# Tuning a nanobody against a helix-turn-helix protein

The target, a DNA-binding helix-turn-helix protein from Peptacetobacter hiranonis: MEVQILKNEKLKRLRLRNGFTQESLANKANMKPSTYVKKENGITKFTVEEAFIISQILGCRIEDIFLNTKQPNGYKKEGN

The starting nanobody: QVQLVESGGGLVQAGGSLRLSCAASGSTSSPVLMGWYRQAPGKQRDFLAVIFERGSTFYADSVKGRFTISRDNAKNTAYLQMNSLKVEDTAVYYCAAILSLRDLRPYWGQGTQVTVSS

The two are predicted to dock like this:
Amino acid sequence: MEVQILKNEKLKRLRLRNGFTQESLANKANMKPSTYVKKENGITKFTVEEAFIISQILGCRIEDIFLNTKQPNGYKKEGN
Amino acid sequence: QVQLVESGGGLVQAGGSLRLSCAASGSTSSPVLMGWYRQAPGKQRDFLAVIFERGSTFYADSVKGRFTISRDNAKNTAYLQMNSLKVEDTAVYYCAAILSLRDLRPYWGQGTQVTVSS
Repeated sequence: MEVQILKNEKLKRLRLRNGFTQESLANKANMKPSTYVKKENGITKFTVEEAFIISQILGCRIEDIFLNTKQPNGYKKEGN
Repeated sequence: QVQLVESGGGLVQAGGSLRLSCAASGSTSSPVLMGWYRQAPGKQRDFLAVIFERGSTFYADSVKGRFTISRDNAKNTAYLQMNSLKVEDTAVYYCAAILSLRDLRPYWGQGTQVTVSS
């Protein structure tokens, strides 16, 4: 149900590149501006519906901005 | 193995209507979302409409009011009703689906040609 922004700065940069304020993007995505602001800032998570709509408005793939549904402790990315 | 099969494309005069279908075969559950895109020669693939499993929809501004997306969850099929067609709507139309929340990578159909003549 929920996805997480991998990098808040990427979503913000793409929003600005496309000429949107937080309010105008929220309105276009049928979200309350206050809800969008909290989610862009990482305070709450996007639903997959919200994430998909935002990705289409911004002209990018959902997987380029948002992570898959988080897995708890059983999955770990170790060292490079 | 899941396949998306589009149908309903063809040649239509400007001002006319066309209904596209996209059946998701090989899946035992309803896709989280199904959507329609199009690509004209030399252009990027454009998003048109999406319908979610619970029936909510979202449209690109360019087609809002002229195109209607719907779905039949019992058949795992999405439809795109296209009205008031313009020559600018000429493109290959693609169906896409996201099958589950665990994999946000979309599946794509092979595309169906829609040609609008004046």

The site is largely helical. The target's V48, F52, I53, I57 and I62 offer a nonpolar surface, accompanied by polar K28, E49 and Q56. The binder covers it with all three CDR loops and some framework residues. Numbering is sequential along each chain, not an antibody scheme, and both chains have an F52.

All structures and binding effects here are computed, not measured. Each variant is built on the best design so far, the incumbent, and compared with it.

## 1. Positions 52 and 102

Problem: Will the target be bound less tightly after F to M at position 52 and R to L at position 102?

Solution: Yes, less tightly, by prediction. The binder's F52, in CDR2, lies against target E49, F52 and I53, while R102 only grazes target N68. The variant cannot be placed reliably, but flexible methionine may be a poor substitute for a flat ring.

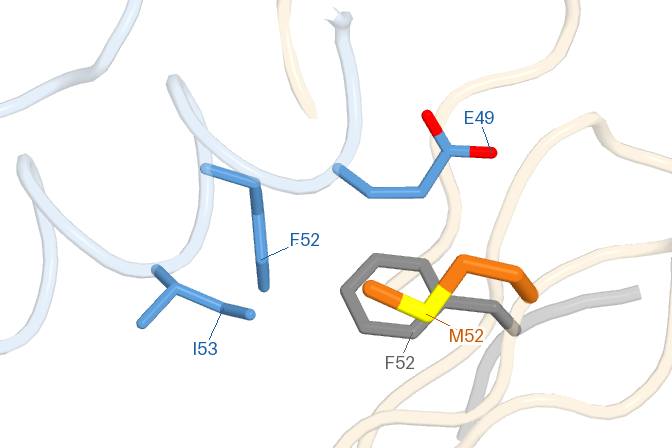
F to M at position 52 by target E49, F52 and I53, with the old side chain gray, the new orange and the target blue. Throughout, dashed lines are the polar contacts of just the one model drawn; the text counts only contacts that most of the models share.

## 2. Positions 33 and 52

Problem: How should the variant with L to I at position 33 and F to L at position 52 rank against the incumbent?

Solution: Below it in predicted binding. Both original residues rest on target F52, and their replacements yield no dependable pose. Staying hydrophobic is apparently not enough.

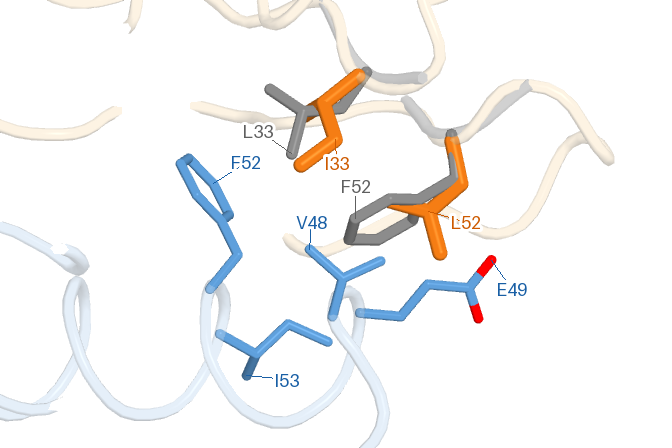
L to I at position 33 and F to L at position 52, overlaid on the earlier pose near target V48, E49, F52 and I53.

## 3. Positions 34, 104 and 106

Problem: Predict the consequence of M to W at position 34, L to A at position 104 and P to F at position 106.

Solution: Probably weaker engagement, with an uncertain pose. Of the three original residues, only L104 in CDR3 makes substantial contact, with target I62 and L67. Alanine would likely leave a gap there.

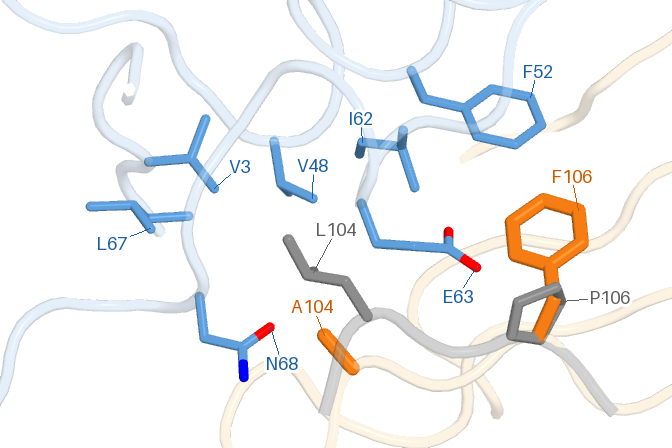
L to A at position 104 and P to F at position 106, overlaid on the earlier pose near target I62, E63 and L67.

## 4. Positions 52, 98 and 104

Problem: Would you expect F to K at position 52, I to V at position 98 and L to W at position 104 to loosen the binder's hold?

Solution: Yes, the predicted hold loosens greatly. Binder F52 and I98 both meet target F52, and L104 meets target I62. Three nonpolar contacts change at once, one gaining a charge, and no trustworthy pose emerges to separate their effects.

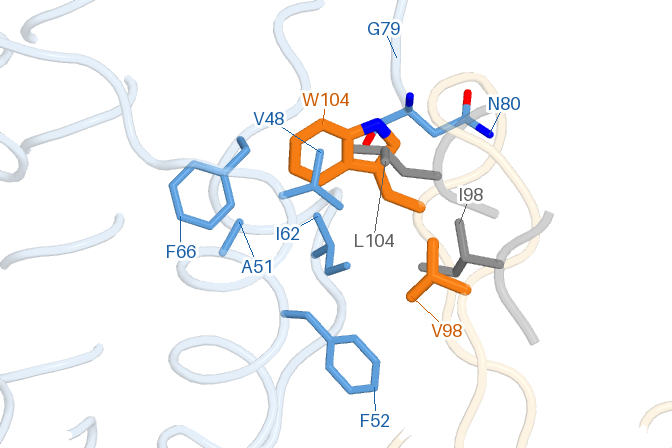
L to W at position 104 and I to V at position 98, with target V48, F52, I62 and F66.

## 5. Positions 52, 58 and 104

Problem: Might F to V at position 52, F to W at position 58 and L to F at position 104 make binding poorer?

Solution: Yes, poorer binding is expected. The binder's F58, in CDR2, covers target I53 and I57. Enlarging it and L104 while shrinking binder F52 may spoil the fit, though the pose is unresolved.

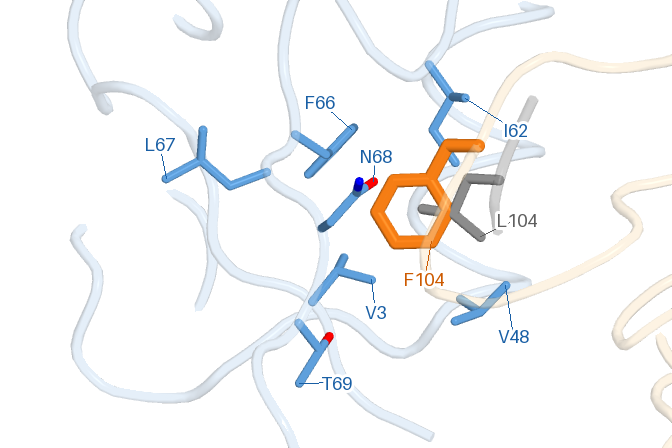
L to F at position 104 among target I62, F66 and L67.

## 6. Positions 56 and 104

Problem: Will the target be bound less tightly after S to Q at position 56 and L to D at position 104?

Solution: Yes, far less tightly in the model, which settles on no pose. Binder S56 merely brushes target E49. Aspartate at 104 would put a charge against nonpolar target I62 and L67, a plausible cost.

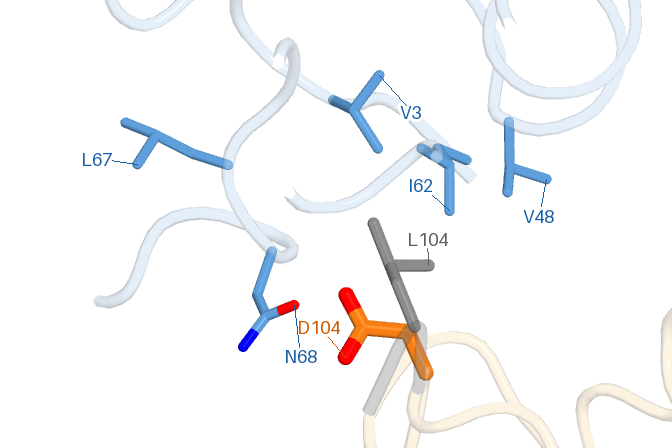
L to D at position 104, overlaid on the earlier pose near target I62 and L67.

## 7. Positions 54 and 58

Problem: Where should R to E at position 54 with F to L at position 58 rank?

Solution: Far below the incumbent in predicted binding. Binder R54 forms a salt bridge with target E49, which glutamate could repel instead, and leucine offers target I53 and I57 less surface. Without a firm pose, both remain inferences.

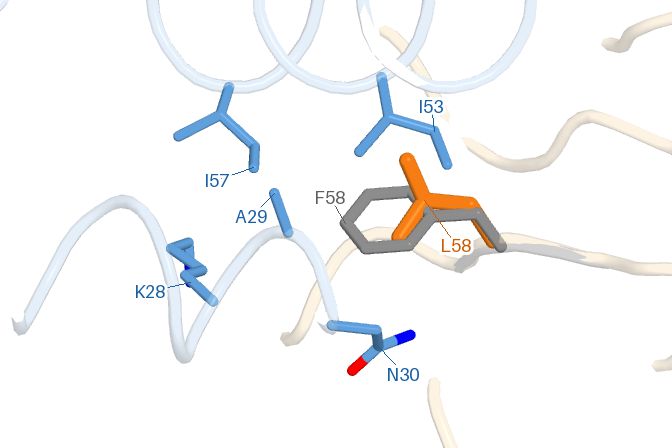
F to L at position 58, overlaid on the earlier pose near target K28, I53 and I57.

## 8. Positions 56 and 103

Problem: Predict the consequence of S to P at position 56 and D to S at position 103.

Solution: Probably much weaker engagement, and no reliable pose. Neither original residue does much against the target, so contacts do not explain this. Proline might distort CDR2.

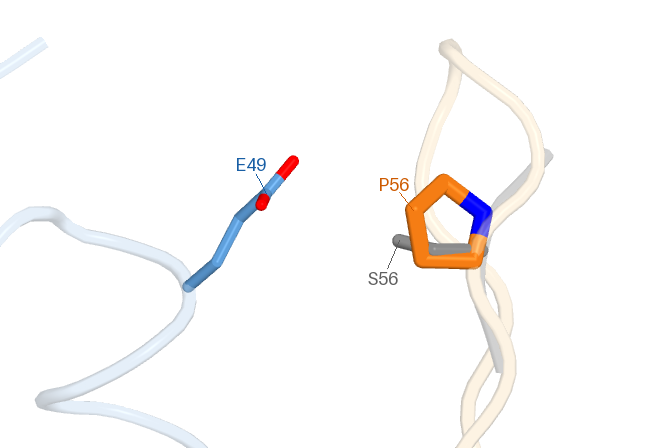
S to P at position 56, overlaid on the earlier pose beside target E49.

## 9. Positions 58 and 102

Problem: Would F to E at position 58 and R to G at position 102 loosen the hold?

Solution: Yes, greatly, by prediction. The placement is uncertain, but a carboxylate seems ill suited to target I53 and I57, and glycine may make CDR3 floppier.

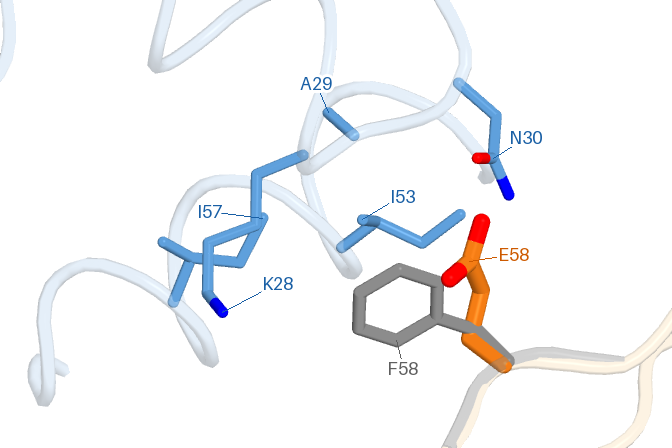
F to E at position 58, overlaid on the earlier pose near target K28, I53 and I57.

## 10. Positions 53 and 58

Problem: Might E to L at position 53 and F to Y at position 58 make binding poorer?

Solution: No; it should bind better, and both substitutions enter the incumbent. Binder L53 grazes target M1, where glutamate had no steady contact. Y58 keeps target I53 but not I57, and L104 gains target F66.

There are losses too: the binder's D61 drops its salt bridge to target K28, its Y37 stops packing against target Q56, and its F52 leaves target I53. The contacts do not clearly explain the gain, though removing an acid near an acidic target patch could help.

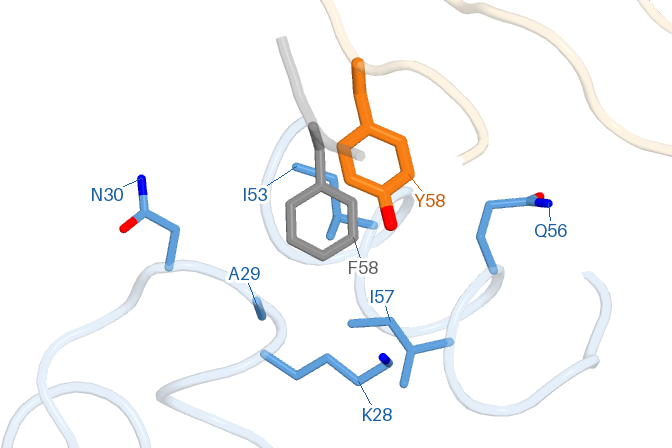
F to Y at position 58 with target K28, I53, Q56 and I57.

## 11. Positions 56 and 104

Problem: Will the target be bound less tightly after S to E at position 56 and L to V at position 104?

Solution: Yes, far less tightly by prediction, with no settled pose. Binder L104 now reaches target I62, E63, F66 and L67, and valine may fall short. Glutamate would also bring a like charge toward target E49.

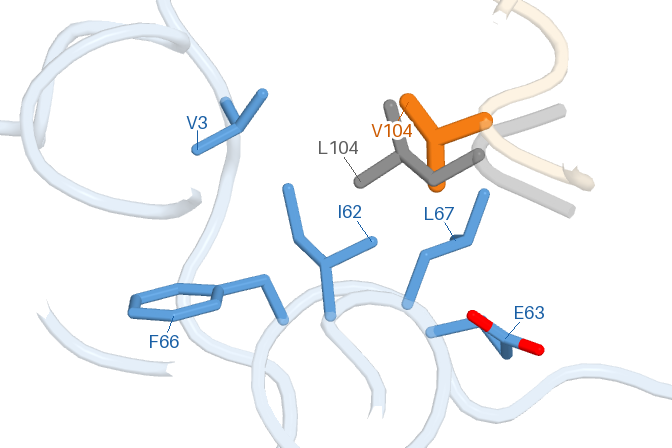
L to V at position 104, overlaid on the earlier pose near target I62, E63, F66 and L67.

## 12. Positions 104 and 105

Problem: How should L to V at position 104 with R to Y at position 105 rank?

Solution: Far below the incumbent in computed binding, again without a dependable pose. Binder R105 lies against target E63, and tyrosine removes that complementary charge. Valine at 104 is common to this loss and the previous one, but is not tested alone.

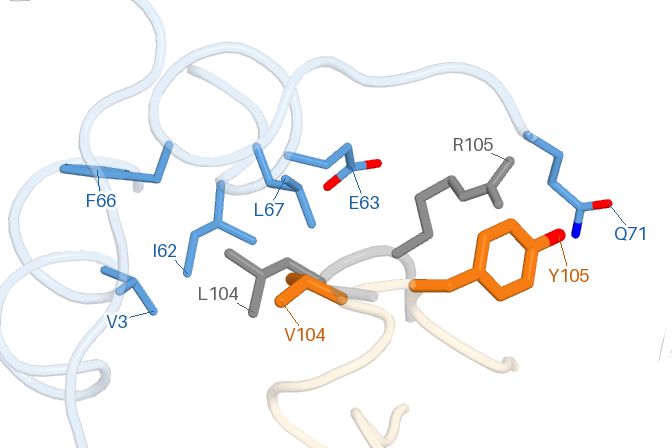
L to V at position 104 and R to Y at position 105, overlaid on the earlier pose near target I62, E63 and F66.

## 13. Positions 33, 53 and 56

Problem: Predict the consequence of L to P at position 33, L to M at position 53 and S to R at position 56.

Solution: Probably much weaker engagement. Binder R56 gains a salt bridge to target E49, but P33 loses target F52 and M53 loses target M1. The pose shifts: Y58 gains target I57 and a hydrogen bond to the K28 backbone, while L104 leaves target F66. The new bonds apparently cannot offset the lost packing or possible proline strain in CDR1.

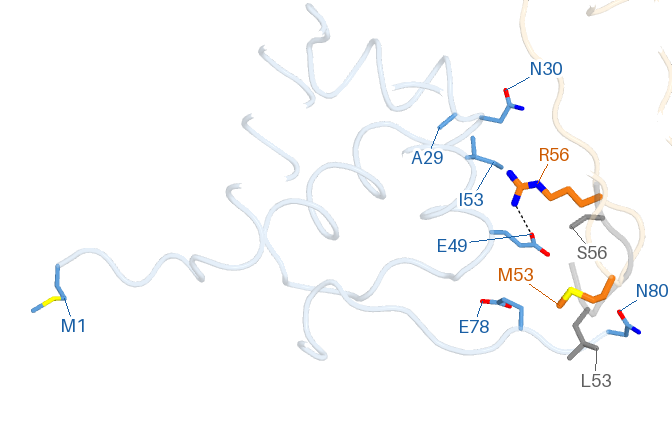
S to R at position 56 and L to M at position 53, with target M1, E49 and I53.

## 14. Positions 32, 33 and 53

Problem: Would V to I at position 32, L to I at position 33 and L to Y at position 53 loosen the hold?

Solution: No, the predicted hold tightens greatly, and all three join the incumbent. Direct contacts explain little: binder I32 touches target V48 more lightly than valine did, I33 keeps target F52, and Y53 has no steady partner.

Elsewhere, binder Y37 regains its packing on target Q56, binder F52 regains target I53, and Y58 hydrogen-bonds to the target K28 backbone. Binder F47 loses target F52, and L104 loses target F66. Together, the substitutions may seat the binder better.

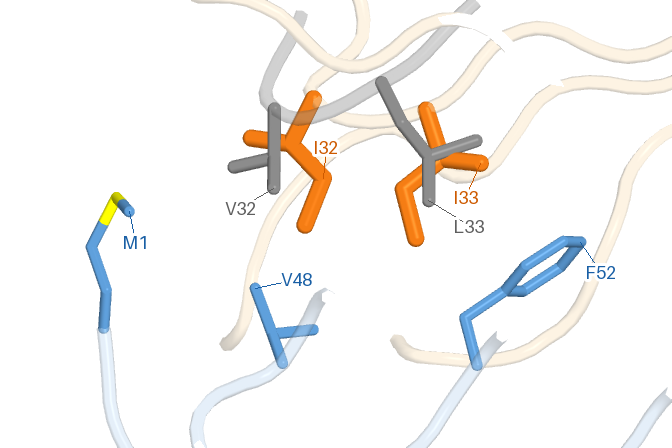
V to I at position 32 and L to I at position 33, with target M1, V48 and F52.

## 15. Positions 32 and 56

Problem: Might I to V at position 32 and S to E at position 56 make binding poorer?

Solution: Yes, much poorer binding is expected. Binder V32 loses the light touch on target V48, and E56 sits close to target E49. Repulsion is plausible, but variants with glutamine, proline and arginine at 56 also lose, so serine's small size may matter too.

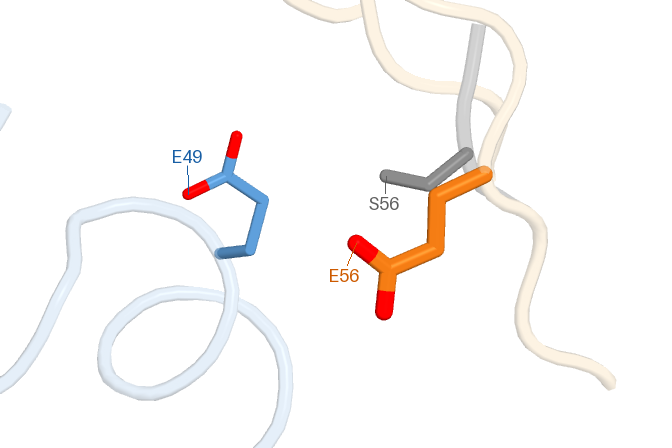
S to E at position 56 beside target E49.

## 16. Positions 58 and 103

Problem: Will the target be bound less tightly after Y to L at position 58 and D to N at position 103?

Solution: Yes, far less tightly, by prediction. Binder L58 meets target F52, giving up I53, I57 and the K28 backbone bond, which leucine's side chain cannot make. N103 only skims target N68. Binder I33 loses target F52 and Y37 loses target Q56, while F47 and L104 regain their old partners. This suggests that the tyrosine helps position the whole interface.

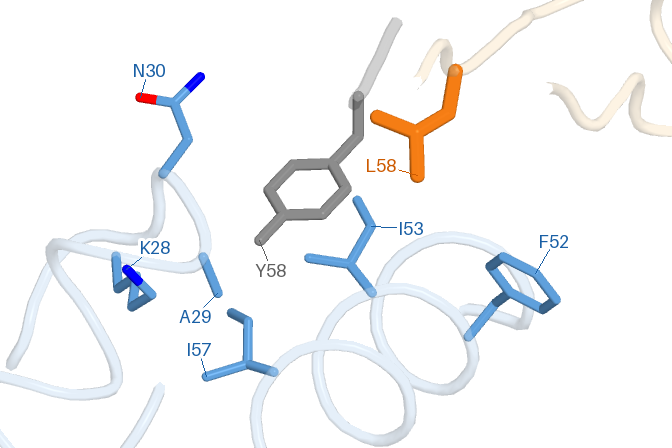
Y to L at position 58 with target K28, F52, I53 and I57.

## 17. Positions 54 and 105

Problem: Where should R to W at position 54 with R to K at position 105 rank?

Solution: Below the incumbent in predicted binding. Binder R54 by now only brushes target M1, whereas W54 packs against target M1 and V48 and hydrogen-bonds to E49. K105 keeps a faint contact with target E63. The added contacts do not explain the loss; giving up positive charge near target E49 might.

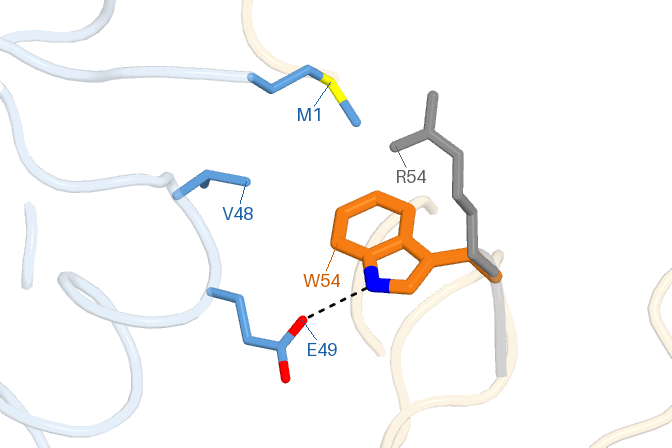
R to W at position 54 with target M1, V48 and E49.

## 18. Positions 54 and 104

Problem: Predict the consequence of R to N at position 54 and L to Y at position 104.

Solution: Probably much weaker engagement. Binder N54 hydrogen-bonds to target E49, and Y104 keeps target I62 while adding E63. Again, the contacts give no explanation. Losing arginine's charge or fitting a bulky ring into leucine's place could be responsible.

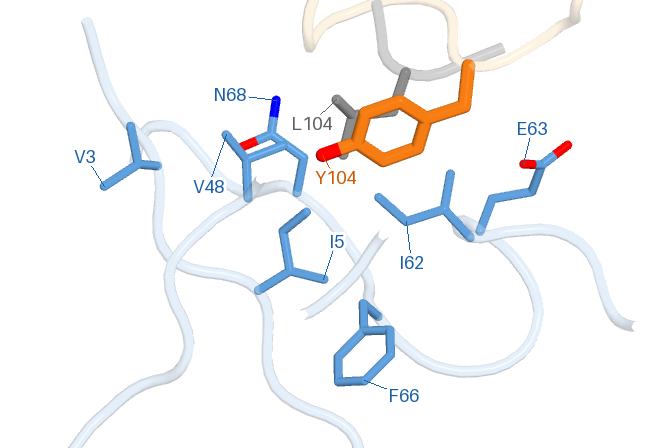
L to Y at position 104 with target I62, E63 and F66.

## 19. Positions 58, 104 and 105

Problem: Would Y to H at position 58, L to Y at position 104 and R to E at position 105 loosen the hold?

Solution: Yes, the predicted hold loosens greatly, and the pose is uncertain. Histidine may not span target I53, I57 and the K28 backbone as tyrosine does. Position 104 again gains bulk beside target I62, and E105 would bring an acid toward target E63.

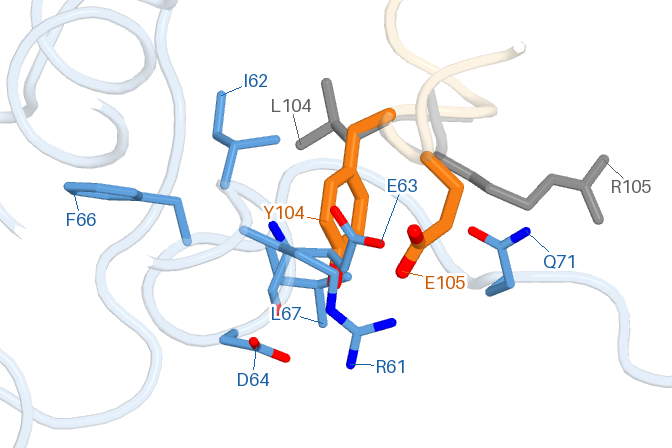
L to Y at position 104 and R to E at position 105, overlaid on the earlier pose near target I62, E63 and D64.

## What this target wants

The best design is variant 14: QVQLVESGGGLVQAGGSLRLSCAASGSTSSPIIMGWYRQAPGKQRDFLAVIFYRGSTYYADSVKGRFTISRDNAKNTAYLQMNSLKVEDTAVYYCAAILSLRDLRPYWGQGTQVTVSS

It carries V to I at position 32, L to I at position 33, E to Y at position 53 and F to Y at position 58. It has a confidently modelled interface and is predicted to bind far better than the start.

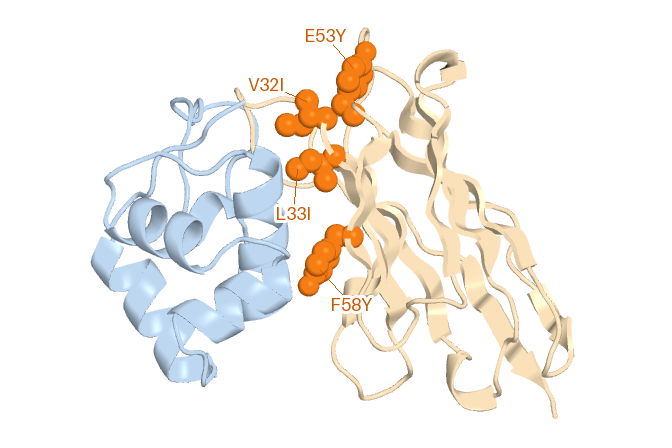
The final complex, with the target pale blue, the binder pale orange and side chains that differ from the start as orange spheres.

Substitutions always come in groups here, so single-position preferences are inferences. The predictions favor nonpolar cover for target F52, supplied by binder I33, V50, F52 and I98, with the phenylalanine also reaching target E49 and I53. They favor tyrosine at binder position 58, its ring against target I53 and I57 and a hydrogen bond to the K28 backbone. In CDR3, leucines suit the nonpolar patches: L101 for target M1 and V48, and L104 for target I62. From the framework, Y37 and F47 meet target Q56, and D61 pairs with target K28.

The predictions disfavor variants that replace binder F52, L104, R54 or the small S56. They also argue against acids near target E49 and E63, charges on the nonpolar patches, and proline at binder position 33 or 56. An extra salt bridge or hydrogen bond does not by itself ensure better predicted binding.